Designing a nanobody against a stress-response A/B barrel protein

The target is a stress-response A/B barrel domain-containing protein from Oscillospiraceae, possibly a single domain of it: MDEISGHGHCAAAGYCDGTVAGAAVYWPMKHCIIAKYTPQAYERREELLPRIREIFAVAGEIPGVRGAEVYSNCVARENRYDVMIVLEMDRAALVRYDESEMHHRWKDEFGGLLEKKAIFDYG

The starting binder is a nanobody: QVQLQESGGGLVQPGGSLRLSCAASGTTSSIHTMGWYRQAPGKERELVASIFTGGLKIYAESVEGRFTISRDNVKNTLYLQMNSLKPEDTAMYYCRDFRGKSWGQGTQVTVSS

The predicted pose of the binder on its target:
């Protein structure tokens, strides 16, 4: 069991004692997409949010993906992104997510509406 | 599969107008998200305008106020009305249906005096 920040993660698996129970010892992860709209898309952000939720509502149909949550930024200060999408999945599912139809729809419909995007995986 | 055919491009002087059309055919009779993209020589393909299933329209900054995206659901046709054209708008223009992965041949728009 990791007890200090320097000993790795203790997400869904619950321990980081260095014991290997196979390569796939249940390292579930959160795949976080953090995005900032272009100014034009930002003006319509409340109308765009339901479409983002609709696209990601089917994420759980991808094998190894448990689902997705979509969050809007709630603090109006500088140096903030506008929306965050968090998918909970097994690490092996990332490739299936990357290749999925819903991921392609996300990129196609929103890729040109984003000024910048960052990915952060943890767990 | 949805098949898309763009038309309406041409040579036009600065300040002129063009209307692009994109006829959709195949199994698509439902309302869905579509968009217009463009690619100038030496540049990446970029989104120009999108229209979402609920009618929401989003434009790139460079065309805001000059271009209007619209859709005729009866004719299954997407349009791009381009006004106040500038040399910077010179590009190959492509219609995109979210459900398709391939790109058509596009229609060339050239703005030159």
């Amino acid at each position: 069991m990791d007890e200090i920040s320097g000993h790795g993660h203790c997400a869904a698996a619950g321990y980081c004692d260095g014991t290997v129970a196979g390569a796939a010892v249940y390292w579930p992860m959160k795949h976080c997409i953090i995005a900032k709209y272009t100014p034009q898309a930002y003006e319509r952000r409340e109308e765009l949010l339901p479409r983002i939720r609709e696209i990601f509502a089917v994420a759980g149909e991808i094998p190894g993906v448990r689902g997705a949550e979509v969050y809007s930024n709630c603090v109006a200060r500088e140096n903030r992104y506008d929306v965050m999408i968090v998918l909970e999945m097994d690490r092996a599912a990332l490739v299936r997510y990357d290749e999925s139809e819903m991921h392609h729809r996300w990129k196609d419909e929103f890729g040109g509406l984003l000024e910048k995007k960052a990915i952060f995986d943890y767990g | 599969q949805v098949q898309l055919q763009e038309s309406g491009g041409g040579l036009v002087q600065p300040g002129g107008s063009l209307r692009l059309s994109c006829a959709a055919s195949g199994t698509t009779s439902s309302i869905h998200t579509m968009g217009w993209y463009r690619q100038a020589p030496g540049k990446e393909r970029e989104l120009v305008a999108s229209i979402f299933t609920g009618g929401l329209k989003i434009y790139a900054e460079s065309v805001e106020g000059r271009f209007t995206i619209s859709r005729d659901n009866v004719k299954n046709t997407l349009y791009l009305q381009m006004n106040s054209l500038k040399p910077e708008d010179t590009a190959m223009y492509y219609c995109r249906d979210f459900r398709g992965k391939s790109w058509g041949q596009g229609t060339q728009v050239t703005v030159s005096s």

The site is a helical surface of the target, with hydrophobic L48, F110 and L113 alongside charged R44, R51, R105, D108 and E109. The nanobody meets it with its three CDR loops and part of its framework. Residues are numbered sequentially along each chain, not by an antibody scheme. All structures and binding effects here are inferred by computation rather than observed. Each trial alters the working design, the best nanobody so far, and is compared with it.

Trial 1. In CDR3, F98 lies against the target's D108 and E109. What does F98S do?

Result: Serine is predicted to stabilize the complex and enters the working design. It keeps contact with E109 and adds a hydrogen bond to it. A small hydroxyl probably suits this charged spot better than an aromatic ring.

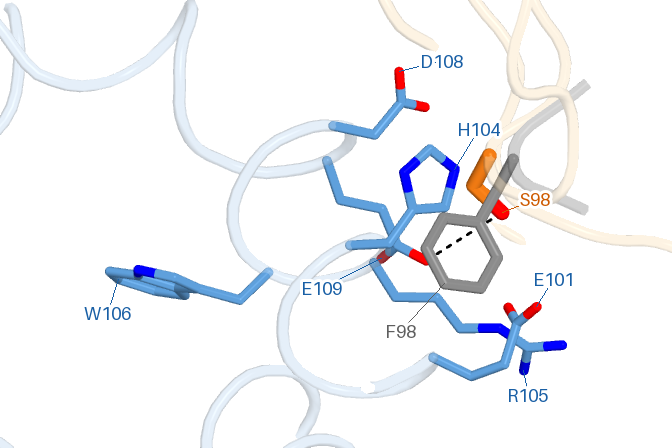
F98S near target E101, H104, R105, W106, D108 and E109, with the old side chain gray, the new one orange and target residues blue. In every panel, a dashed line is a polar contact in that particular model; only those that persist from model to model count as bonds in the text.

Trial 2. L56 in CDR2 rests on the target's R44, E47 and L48. How does L56A fare?

Result: The substitution is predicted to destabilize the complex greatly, and no reliable binding arrangement emerges. Alanine is probably too short to cover L48 and the carbon stems of its charged neighbors. Leucine stays.

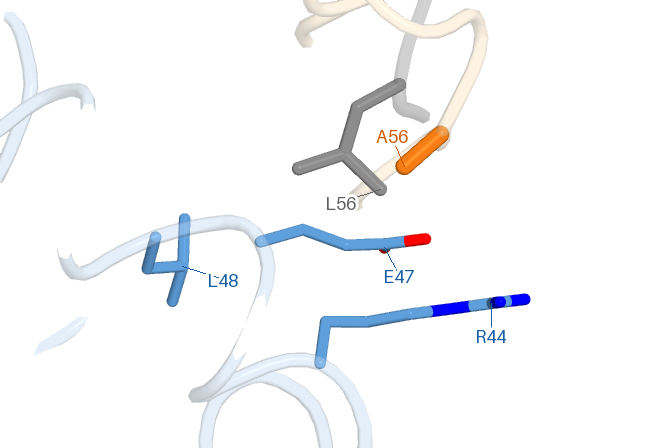
L56A with target R44, E47 and L48.

Trial 3. The backbone of G100 in CDR3 hydrogen-bonds to the target's H104. What follows from G100T?

Result: Predicted stability is essentially unchanged, so glycine remains. Threonine only grazes the target's D108, and the binder's K101 loses a salt bridge to the target's E101. That bridge and the H104 bond appear dispensable.

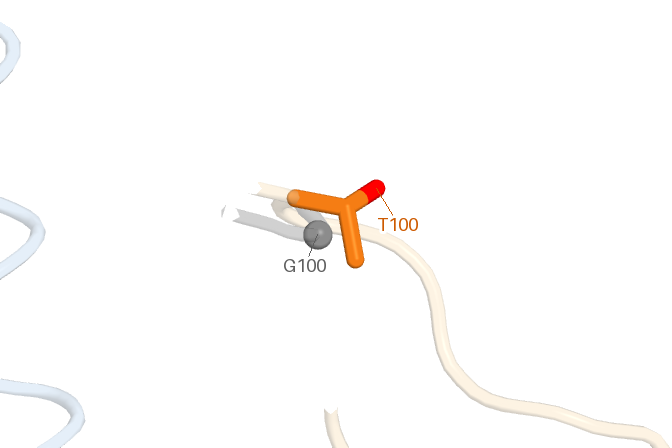
G100T, with no target residue close enough to draw.

Trial 4. The binder's S98 touches and hydrogen-bonds to the target's E109. What is the effect of S98E?

Result: Glutamate is predicted to destabilize the complex severely, leaving its geometry uncertain, and is rejected. A longer, charged side chain probably cannot stand in for the hydroxyl, and the target's acidic D108 and E109 may also repel it.

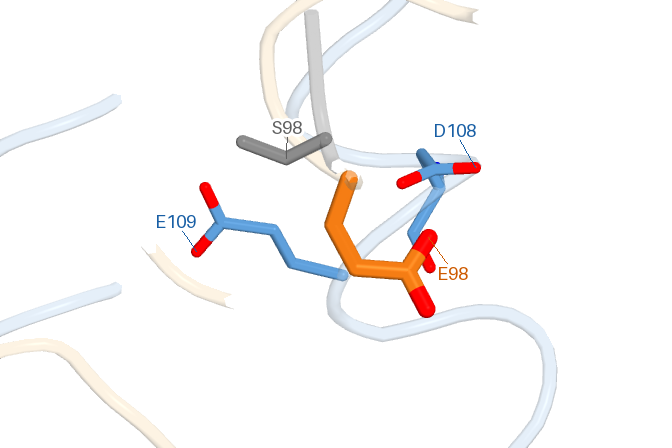
S98E laid onto the earlier design's pose, with target D108 and E109.

Trial 5. K57 in CDR2 hydrogen-bonds through its backbone to the target's R44. What happens with K57T?

Result: This change is predicted to stabilize the complex and is kept. Threonine makes the same backbone bond, so the contacts do not explain the gain.

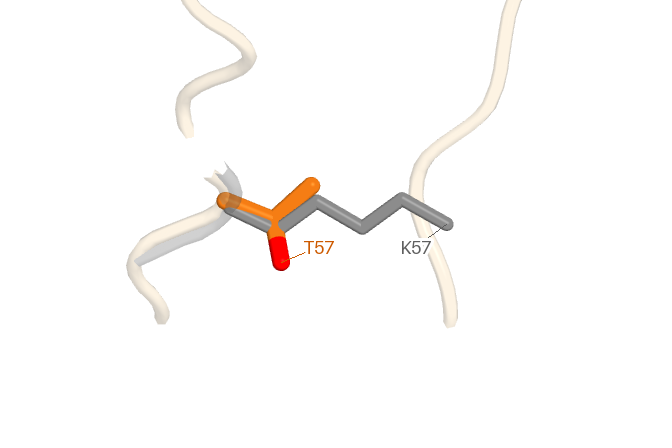
K57T, with no target residue near enough to show.

Trial 6. T33 in CDR1 touches and hydrogen-bonds to the target's E109, while the binder's G100 now just brushes D108. What does T33R/G100A do?

Result: Together they are predicted to destabilize the complex greatly, with no dependable placement of the nanobody. Neither is kept. Arginine may be too long to replace threonine's close hydrogen bond, but the two effects cannot be separated.

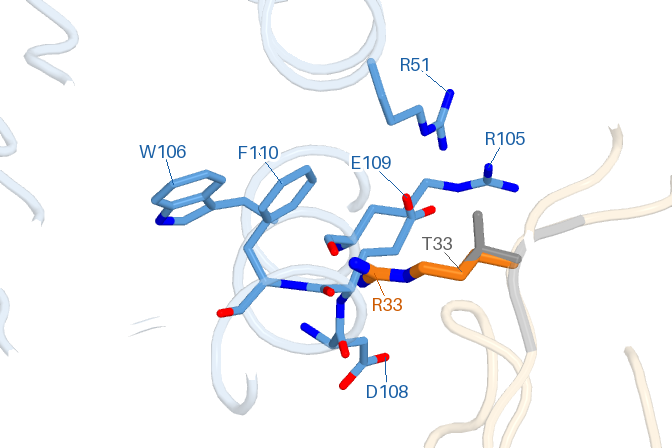
T33R laid onto the earlier design's pose, with target R51, R105, W106, D108, E109 and F110.

Trial 7. The binder's S98 bonds to the target's E109, and its R99 sits near the target's R105, which is also positive. How does S98D/R99Y fare?

Result: The pair is predicted to destabilize the complex severely and is dropped. No clear binding geometry appears. Aspartate may fail for much the same reason as glutamate, though tyrosine could contribute too.

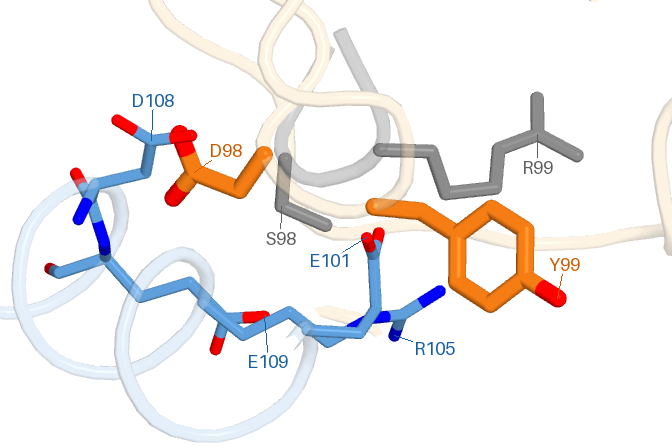
S98D/R99Y laid onto the earlier design's pose, with target E101, R105, D108 and E109.

Trial 8. The binder's R99 still lies close to the like charge of the target's R105. What comes of R99G?

Result: Glycine is predicted to stabilize the complex and joins the working design. Its backbone hydrogen-bonds to the target's D108. Removing the repulsion and freeing the backbone probably let the loop settle against the helix.

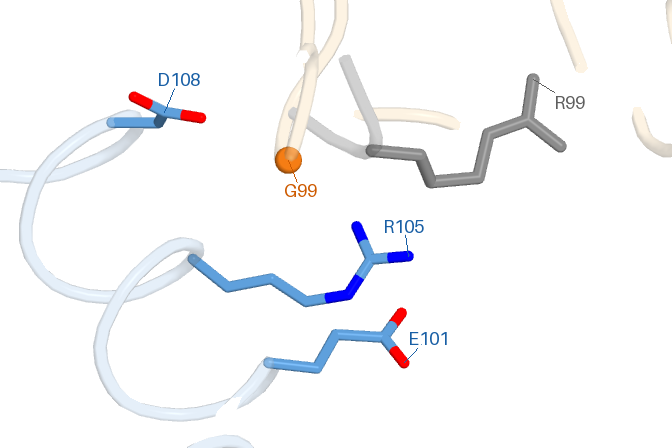
R99G with target E101, R105 and D108.

Trial 9. The binder's S98 now hydrogen-bonds to the target's R105 and E109, with a further bond to R105 involving the backbone. What does S98F do in this setting?

Result: Restoring phenylalanine is predicted to destabilize the complex greatly, so serine stays. The ring lies against D108 and E109 without serine's hydrogen bonds. The binder's Y37 also loses its bond to the D108 backbone, and its L47 and I58 lose contact with the target's L113 and Q40, respectively. The bulk seems to shift the wider interface.

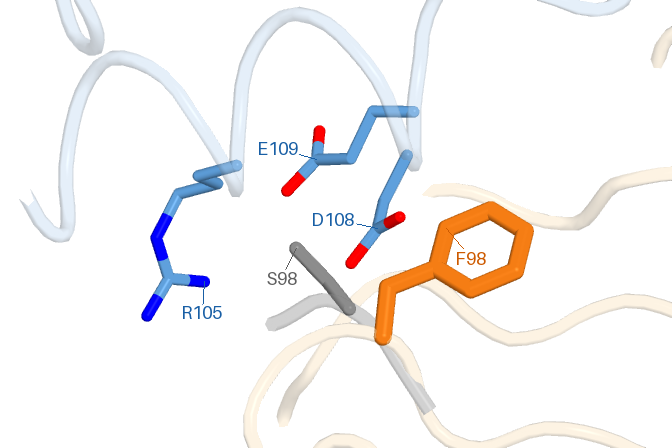
S98F with target R105, D108 and E109.

Trial 10. Next to S98 and its bonds to the target's R105 and E109, the binder's G99 bonds through its backbone to D108. What about S98F/G99A?

Result: This pair is also predicted to destabilize the complex greatly and is discarded. Phenylalanine again rests on D108 and E109, while alanine only skims the target's E101 and R105. The binder's Y37 and I58 lose the same contacts as before. Since S98F alone causes a large predicted loss, the trial says little about alanine.

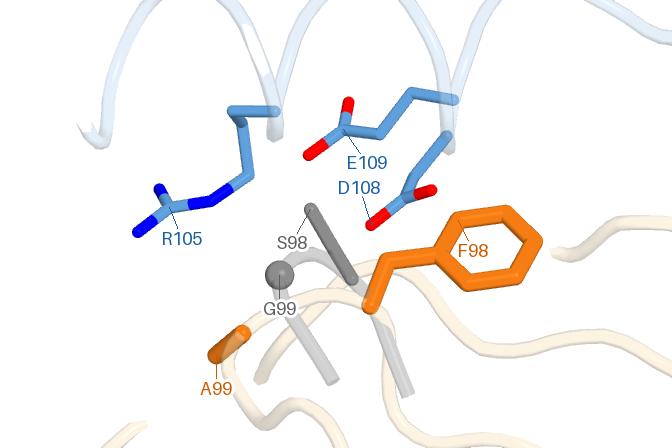
S98F/G99A with target R105, D108 and E109.

Trial 11. F52 in CDR2 nestles against the target's L48, R51, F110 and L113, whereas D97 in CDR3 hardly reaches D108. What is the effect of F52M/D97Y?

Result: The combination is predicted to destabilize the complex and is not kept. Methionine retains only L48, tyrosine stays marginal to D108, and the binder's H32 gains contact with the target's R51. Losing the ring's broad coverage is a plausible cause, although neither substitution is tested alone.

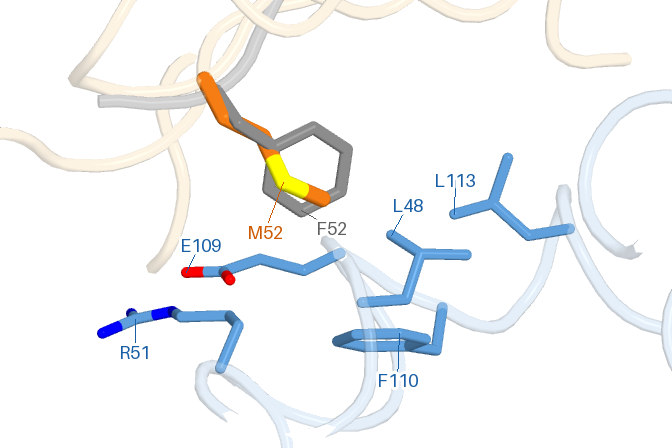
F52M with target L48, R51, E109, F110 and L113.

Trial 12. Y59 in CDR2 makes glancing contact with the target's Q40. What does Y59L do?

Result: Predicted stability hardly moves, and tyrosine is retained. Leucine touches Q40 just as lightly, suggesting a peripheral position.

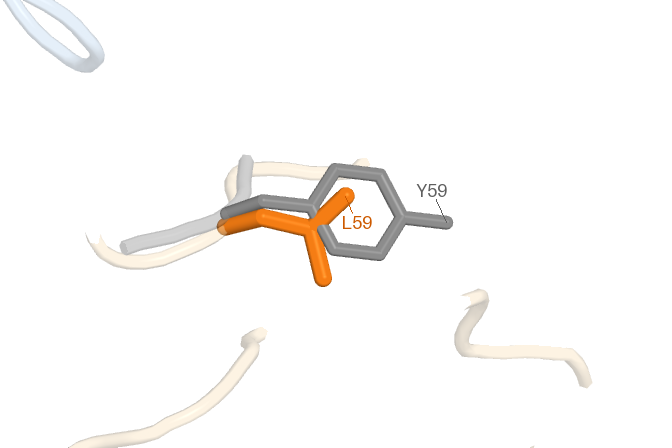
Y59L, with no target residue close enough to draw.

Trial 13. H32 in CDR1 has no consistent target contact, and R96 in CDR3 forms a salt bridge with the target's D108. What follows from H32T/R96K?

Result: The pair is predicted to stabilize the complex, and both enter the working design. Threonine hydrogen-bonds to the target's R105, while lysine preserves the salt bridge. The new bond may help, but the gain cannot be assigned to either substitution.

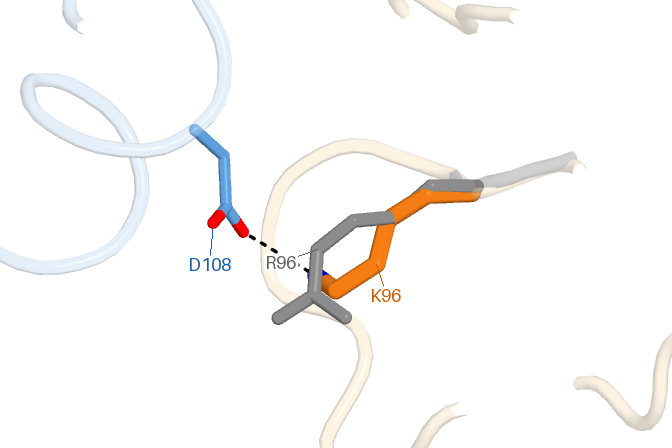
R96K with target D108.

Trial 14. The binder's G100 lightly touches the target's D108. How does G100Y fare?

Result: Tyrosine is predicted to destabilize the complex, so glycine stays. Y100 makes a backbone hydrogen bond to the target's H104, but the binder's S98 and G99 lose their backbone bonds to R105 and D108. Unlike the smaller threonine, the ring may pull the loop away from more useful contacts.

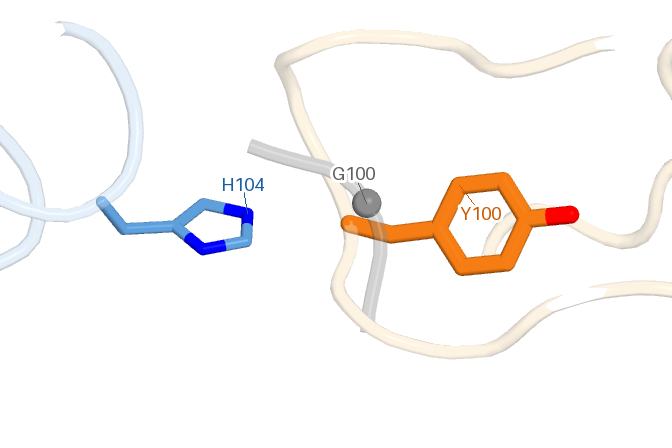
G100Y with target H104.

Trial 15. The binder's S98 continues to bond to the target's R105 and E109. What happens with S98K?

Result: Lysine is predicted to destabilize the complex severely, gives no trustworthy binding arrangement and is rejected. With both charges and an aromatic ring faring poorly, the position seems to need a small, neutral hydrogen-bonding group.

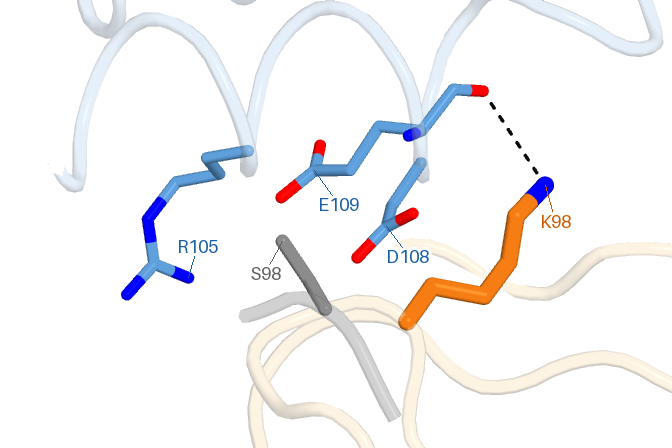
S98K laid onto the earlier design's pose, with target R105, D108 and E109.

Trial 16. The binder's T33 still touches and hydrogen-bonds to the target's E109. What does T33G do?

Result: This substitution is predicted to destabilize the complex, and threonine remains. Glycine scarcely reaches E109, and the binder's S98 loses its backbone bond to the target's R105. Threonine probably both anchors CDR1 and helps position CDR3.

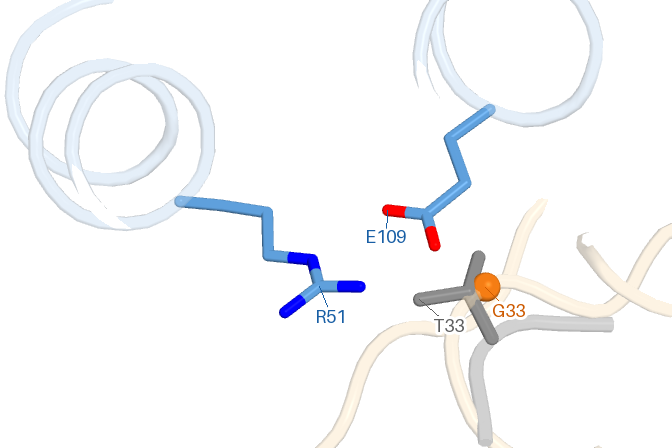
T33G with target R51 and E109.

The best design carries H32T/K57T/R96K/F98S/R99G. It is predicted to form a far more stable complex than the starting nanobody, with a confidently modelled interface.

Its sequence is: QVQLQESGGGLVQPGGSLRLSCAASGTTSSITTMGWYRQAPGKERELVASIFTGGLTIYAESVEGRFTISRDNVKNTLYLQMNSLKPEDTAMYYCKDSGGKSWGQGTQVTVSS

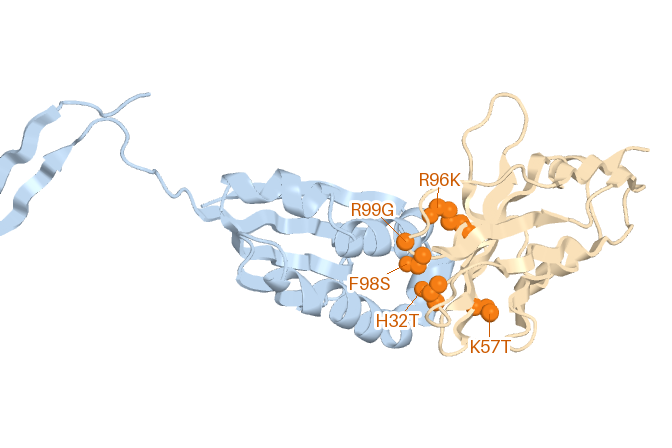
The final complex, with the target pale blue, the binder pale orange and side chains that differ from the start as orange spheres.

The predictions favor substantial hydrophobic side chains over the target's L48, F110 and L113 and their surroundings. The binder's F52, L56 and I58 supply these, supported by framework L47, and the clearest evidence is for leucine at 56. At the adjacent position 57, threonine is preferred to lysine.

Against the target's R105, D108 and E109, they favor compact hydrogen-bonding residues: threonine at binder position 33, serine at 98 and a glycine backbone at 99. Framework Y37 bonds to the D108 backbone, and a positive residue at 96 pairs with D108, with K96 and T32 favored as a pair. The changes to avoid are trimming positions 33 or 56, placing charge or bulk at 98, keeping arginine at 99 beside the target's R105, and putting a large ring at 100.